# Designing a nanobody against a sensory rhodopsin transducer

Target, the sensory rhodopsin transducer from Thermotogales: MNGARKWFFPDGYIPNGKRGYLVSHESLCIMNTGDETAKIRITFLFEDSKPVVHEVEISPMKSLHLRLDKLGIPKCKPYSIMAESNVPVVMQLSRLDVGKNHYTLMTTIGYWEE

Starting binder, a 120-residue nanobody (VHH): EVQLVESGGGVVQPGGSLRLSCAASGFTFEDYWMSWVRQAPGKGPEWVSSIIGDAAAKLYADSVKGRFTISRDNSKNTLYLQMNSLRPEDTALYYCAKESDDDDPPFDYSSQGTLVTVSS

In silico complex, binder last:
């Protein structure tokens, strides 16, 4: 009931900078408020290479915060995210981009269908 | 001191199965997500699968989806990878990894791994 089965994030990017103990990263945040396991196929679309696909399973009434920089997604390479779930979920993307002369945090709820 | 010891590798024919184990010590195992990473001859490391502390979420690379199953037993501080329907391209050295800060490389290896050879 809560959320949607299809989610889209057109502007994905994993920066590689650091600032002290802060490390640049991108997180895909997913919550499952249903009573079934969410099985989610996540497709990363790149400008100049083949898509990468990961499958994620999330138990009922659980929150998951995926550090995309830890899942073999290339750093410093633009991508988009398309996610398809067997049950409705809610998704949000967050990015920390830090370096010597900048500190940028952004977050966005995903575009959804159905 | 964090220690990770893999076992269960071997030589199998295509279509066969193996179960890998990783004994963990030196940290509160249930608090950390764990991963399997493999490195085929002449190639760089490839992430295979991850599981969070309470096993409520599991992740798989597309290349192993439907064939490999990650699991953990927090009472035994042990991570598992059940590998079914093995293919020659699954031939690699398999490492378990405790996830850490992702600078370079994205995986933290602290052991020699366990070799899986799928002969055609």
């Amino acid at each position: 009931m809560n959320g949607a089965r299809k989610w889209f994030f057109p502007d994905g990017y994993i920066p590689n900078g650091k600032r002290g103990y802060l490390v640049s990263h991108e997180s895909l945040c997913i919550m499952n408020t249903g009573d079934e396991t969410a099985k989610i196929r996540i497709t990363f679309l790149f400008e100049d290479s083949k898509p990468v696909v990961h499958e994620v399973e999330i138990s009922p009434m659980k929150s998951l915060h995926l550090r995309l920089d830890k899942l073999g997604i290339p750093k410093c390479k633009p991508y988009s995210i398309m996610a398809e779930s067997n049950v409705p979920v809610v998704m949000q993307l967050s990015r920390l981009d830090v370096g010597k002369n900048h500190y940028t945090l952004m977050t966005t709820i995903g575009y959804w269908e159905e | 001191e964090v220690q990770l010891v893999e076992s269960g590798g071997g030589v199998v024919q295509p279509g066969g199965s193996l179960r890998l184990s990783c004994a963990a010590s030196g940290f509160t195992f249930e608090d950390y997500w764990m991963s399997w990473v493999r490195q085929a001859p002449g190639k760089g490391p490839e992430w295979v699968s991850s599981i969070i502390g309470d096993a409520a979420a599991k992740l798989y690379a597309d290349s192993v989806k439907g064939r490999f199953t990650i699991s953990r037993d927090n009472s035994k501080n042990t991570l598992y990878l059940q590998m079914n329907s093995l293919r020659p391209e699954d031939t690699a050295l398999y490492y378990c990894a405790k996830e850490s800060d992702d600078d370079d490389p994205p995986f933290d290896y602290s052991s020699q791994g366990t070799l899986v050879t799928v002969s055609s």

In the starting model, the binder's backbone hydrogen-bonds along the target from V53 to S59. Alongside lies a hydrophobic patch of target residues V56, L64, L66 and L71, and the site also includes the target's positively charged K18, R41, K62, R67 and K70.

Residues are numbered sequentially along each chain, not by an antibody scheme. Each step makes one replacement in the current lead, the best binder so far. All structures and effects on binding are computed rather than measured.

## Step 1: A56S

Q: Where does the A56S variant stand relative to the starting design in predicted binding?

A: Ahead of it. Like alanine, the binder's serine makes backbone hydrogen bonds with target S59 and rests against target K62. It adds a hydroxyl group with little extra bulk, but the contacts are unchanged and do not explain the gain. A56S is carried forward.

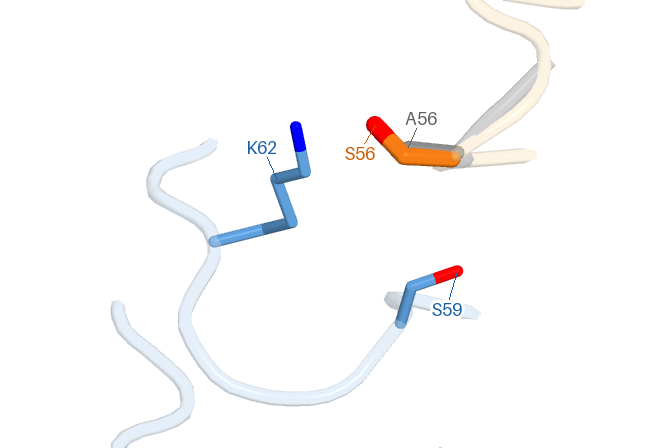
A56S beside target S59 and K62, with the old side chain in gray, the new one in orange and target residues in blue. Here and below, any dashes link polar atoms that lie close in one sampled model; a bond that most other predictions lack is treated as absent in the text.

## Step 2: D103E

Q: Is D103E expected to improve, impair or maintain binding?

A: It likely maintains it. Either acid at binder position 103 touches target V23 and forms a salt bridge with target R67. The charge is preserved, and the extra methylene seems to make little difference. The current lead keeps D103.

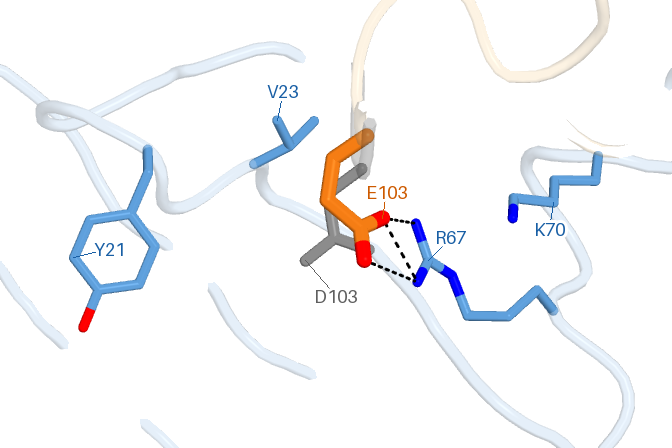
D103E with target Y21, V23, R67 and K70.

## Step 3: S100Y

Q: Up, down or flat: predicted binding after S100Y?

A: Flat. Binder S100 only grazes target K70, whereas the tyrosine makes a backbone hydrogen bond to it. Binder D102 gains contact with target V23 and salt bridges to target R67 and K70. Meanwhile, binder D103 loses target V23 and R67, and binder D104 loses target K18. These gains and losses plausibly cancel, and S100 stays.

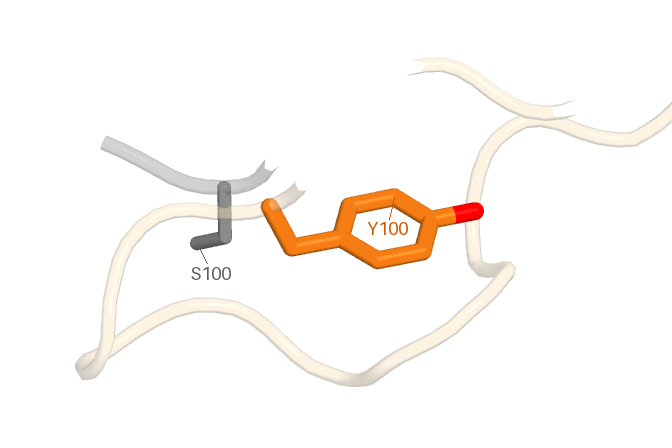
S100Y, with no target residue near enough to be drawn.

## Step 4: D54Y

Q: Does D54Y reduce how well the binder is predicted to hold the target?

A: Yes, the predicted hold is reduced. Binder D54 forms a salt bridge with target K62, while the uncharged tyrosine finds no lasting partner. Binder W33 also loses its packing against target L64. The missing charge pair is a likely cause, though the lost packing may contribute. D54 stays.

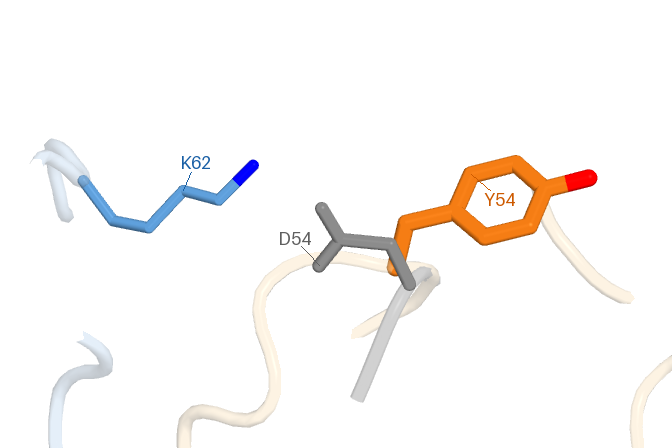
D54Y with target K62.

## Step 5: S56R

Q: Is the S56R variant expected to hold the target as well as before?

A: No, it is predicted to hold far less well. Binder S56 hydrogen-bonds through the backbone to target S59 and lies against target K62. With arginine, no reliable bound arrangement emerges. A long, positive side chain may crowd this spot and repel the target's lysine. S56 stays.

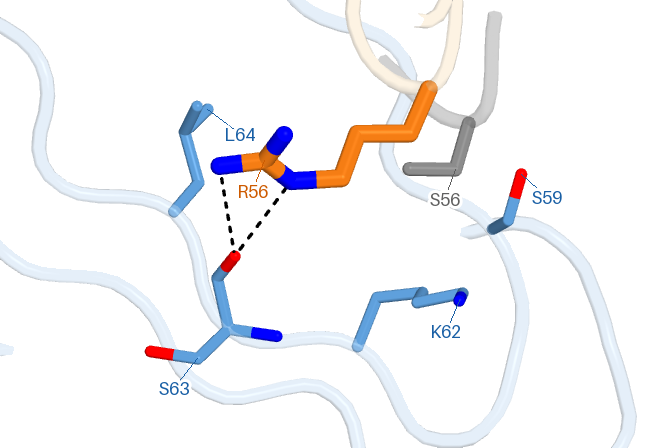
S56R with target S59, K62, S63 and L64.

## Step 6: E99Q

Q: Is the E99Q variant a poorer predicted binder than the current lead?

A: No, it is computed to be about equivalent. Binder E99 forms a salt bridge with target K70, which the neutral glutamine merely brushes. This bridge seems to add little, perhaps because pairing the charges only just repays the cost of displacing their water. E99 stays.

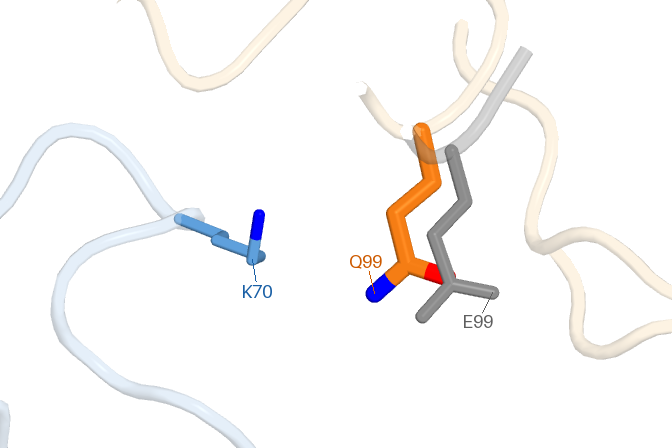
E99Q with target K70.

## Step 7: A57H

Q: Where does A57H place the binder relative to the current lead?

A: Far behind in predicted binding. The methyl group of binder A57 sits against target L64, and the histidine variant cannot be placed on the target with confidence. Binder residues 56 and 58 both bond to the target's backbone, so a ring between them probably lacks room. A57 stays.

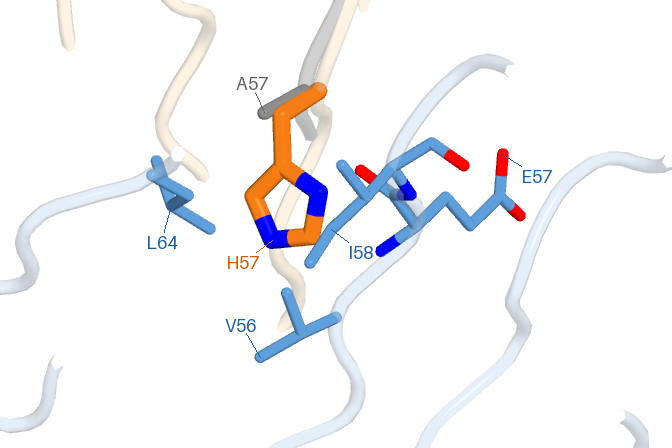
A57H laid onto the earlier design's pose, with target V56, E57, I58 and L64.

## Step 8: L59N

Q: Should we expect L59N to improve, impair or maintain binding?

A: It is predicted to impair it severely. Binder L59 nestles against target V56, L66 and L71, while asparagine yields no dependable model of the complex. A polar amide is probably a poor partner for these hydrocarbon side chains, which offer it no hydrogen bonds. L59 stays.

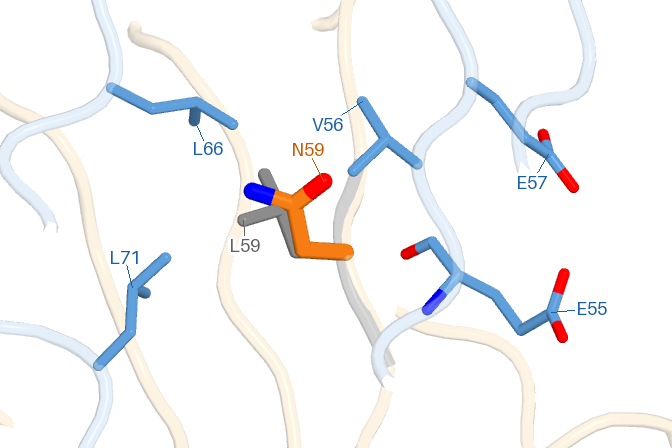
L59N laid onto the earlier design's pose, with target E55, V56, E57, L66 and L71.

## Step 9: L59Q

Q: Does computed binding go up, go down or stay flat after L59Q?

A: Down, by a wide margin. The binder's leucine contacts target V56, L66 and L71, but with glutamine the binding mode is uncertain. Glutamine reaches farther than asparagine and also fares badly, suggesting that polarity is the problem they share. The current lead keeps L59.

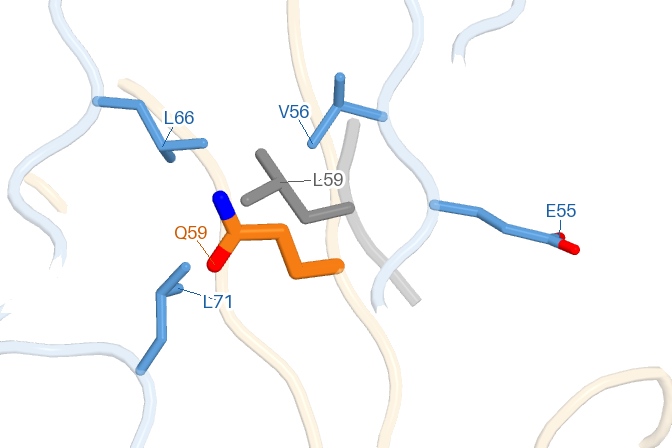
L59Q with target E55, V56, L66 and L71.

## Step 10: P105K

Q: Does P105K loosen the binder's modelled hold on the target?

A: No, the modelled hold becomes firmer. Binder P105 has no consistent target contact, and the lysine only skims target K70. The salt bridge from binder E99 to target K70 disappears, so the contacts do not account for the gain. Removing proline may let the loop settle differently, but that is conjecture. P105K joins A56S in the current lead.

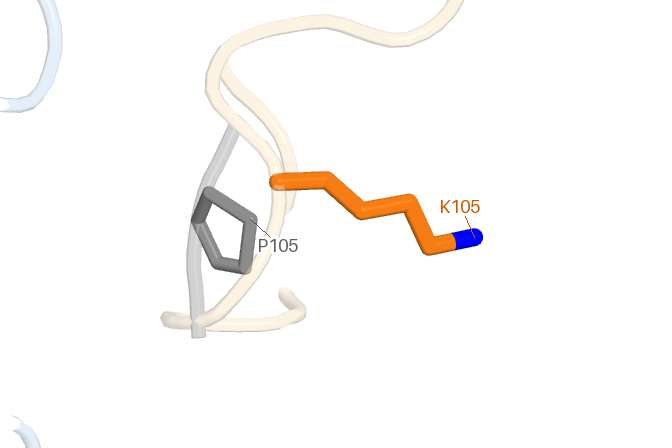
P105K, with no target residue close enough to appear.

## Step 11: S56G

Q: Does the S56G variant still hold the target as well in the predictions?

A: No, its predicted hold is much weaker. Binder S56 contacts target S59 and K62, whereas glycine leaves no trustworthy bound structure. Crowding cannot explain this result. With no side chain, glycine may give up packing against target K62 and make the backbone too flexible to pair well. S56 stays.

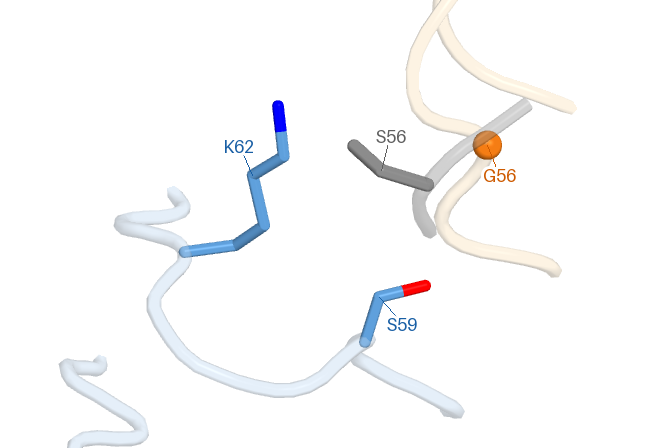
S56G laid onto the earlier design's pose, with target S59 and K62.

## Step 12: S100D

Q: Is the S100D variant expected to be a poorer binder than the current lead?

A: Yes, it is predicted to be far poorer. The binder's faint contact with target K70 becomes a backbone hydrogen bond, but binder W33 loses its packing against target L66, and binder P106 against target K70. Tyrosine also gains such a bond without a net benefit, so the losses elsewhere may explain aspartate's drop. An acid near a target lysine is not automatically helpful. S100 stays.

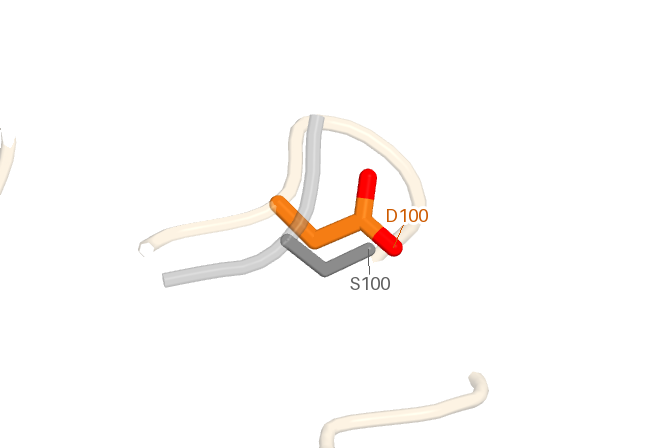
S100D, with no target residue within drawing range.

## Step 13: L59Y

Q: Where does the L59Y variant stand against the current lead?

A: Far behind in computed binding. Leucine's fit against target V56, L66 and L71 gives way to a complex that cannot be modelled with confidence. Tyrosine is bulkier, flatter and tipped with a hydroxyl. Together with the two amides, it suggests that this patch selects for both shape and nonpolar character. L59 stays.

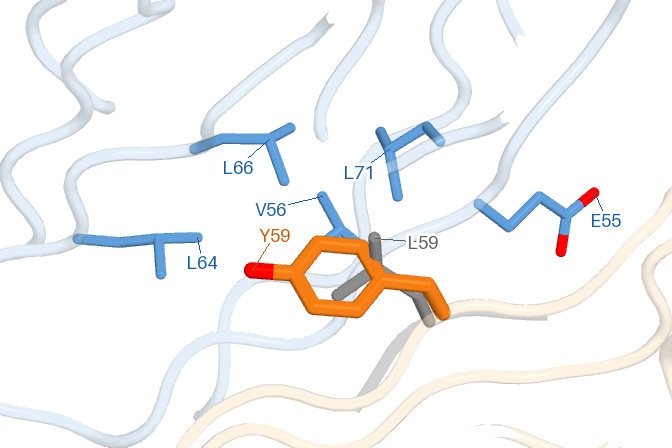
L59Y with target E55, V56, L64, L66 and L71.

## Step 14: S56E

Q: Is S56E predicted to improve, impair or maintain binding?

A: It likely impairs it greatly. Serine engages target S59 and K62, but glutamate gives no convincing placement, although its charge complements the target's lysine. Long side chains of either charge fare badly at binder position 56, which points to limited space. S56 stays.

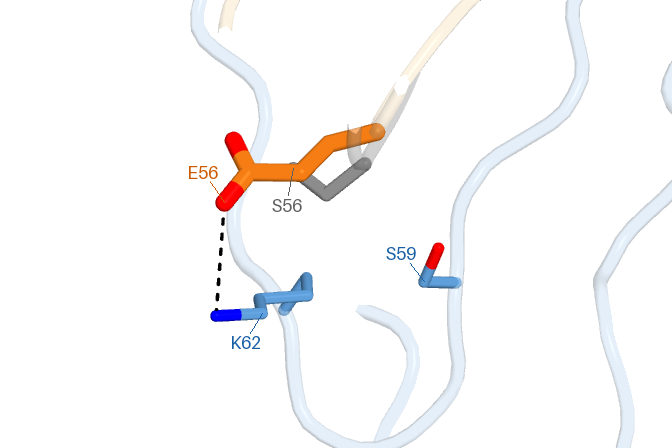
S56E with target S59 and K62.

## Step 15: P106W

Q: Up, down or flat: modelled binding after P106W?

A: Flat. Binder P106 leans on target K70, and tryptophan extends that contact to target L71. There appears to be room for a large side chain, but extra packing alone brings no clear benefit. The replacement is not carried forward.

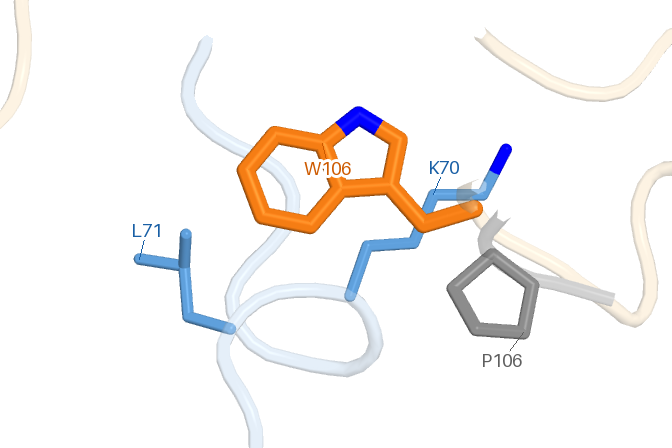
P106W with target K70 and L71.

## Step 16: P106R

Q: Does P106R reduce the binder's expected hold on the target?

A: No, the expected hold becomes firmer. Where proline touches only target K70, the binder's arginine lies against target K70 and L71 and hydrogen-bonds to the backbone of both. Tryptophan reaches the same residues without a gain, so these bonds are the likely difference. Backbone carbonyls near the end of a helix often suit arginine, even beside a lysine. P106R enters the current lead.

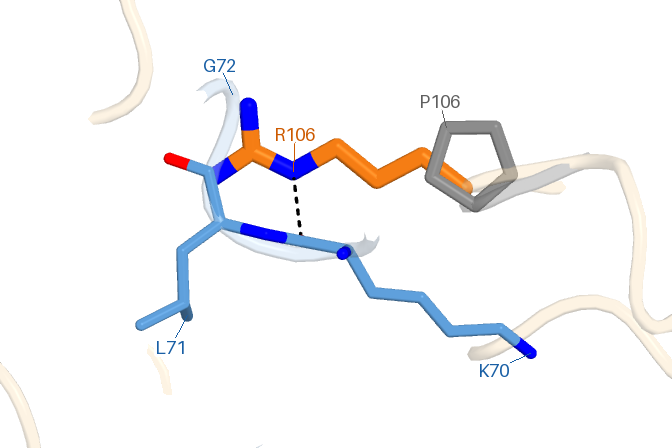
P106R with target K70, L71 and G72.

## Step 17: R106D

Q: Is the R106D variant predicted to hold the target as well as before?

A: No, its computed hold is far weaker. Binder R106's hydrogen bonds and packing with target K70 and L71 give way to glancing contacts with target D69 and K70. Aspartate's short, charged side chain cannot donate hydrogen bonds to carbonyls. It may also be repelled by them and by target D69. R106 stays.

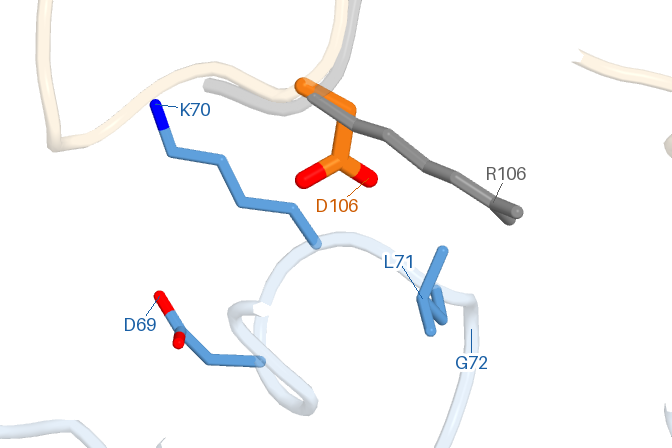
R106D with target D69, K70, L71 and G72.

## What this target wants from a binder

The best design carries A56S, P105K and P106R: EVQLVESGGGVVQPGGSLRLSCAASGFTFEDYWMSWVRQAPGKGPEWVSSIIGDASAKLYADSVKGRFTISRDNSKNTLYLQMNSLRPEDTALYYCAKESDDDDKRFDYSSQGTLVTVSS

It is predicted to bind far better than the starting design, and its interface is modelled with confidence.

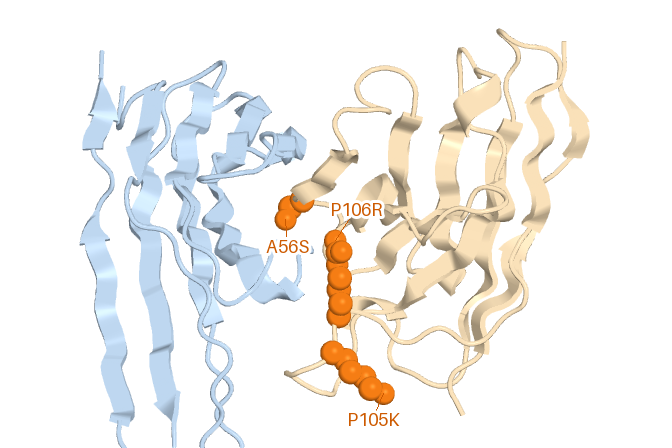
The whole final complex, with the target in pale blue, the binder in pale orange and the side chains changed by A56S, P105K and P106R as orange spheres.

The predictions favor an interface built on backbone pairing, with binder S56, K58 and Y60 bonded to target S59, E57 and E55, respectively. Binder position 56 prefers a small side chain, with serine ahead of alanine, while glycine, arginine and glutamate all do badly. Position 57 favors alanine over histidine. Position 59 favors leucine against target V56, L66 and L71, and tolerates neither amide nor tyrosine. Binder W33 covers target L64 and L66, and both variants that lose one of its contacts fall in predicted binding.

Around this core, the final model pairs binder acids with target bases: D54 with K62, D62 with R41, D103 with R67 and K70, and D104 with K18. On the binder, D54 appears worth keeping, position 103 accepts either acid, and the E99 salt bridge seems dispensable.

In the binder's loop near target K70, the predictions favor lysine over proline at 105, for unclear reasons. At 106 they favor arginine, a long hydrogen-bond donor that reaches the target's backbone, and they argue against aspartate at either 100 or 106.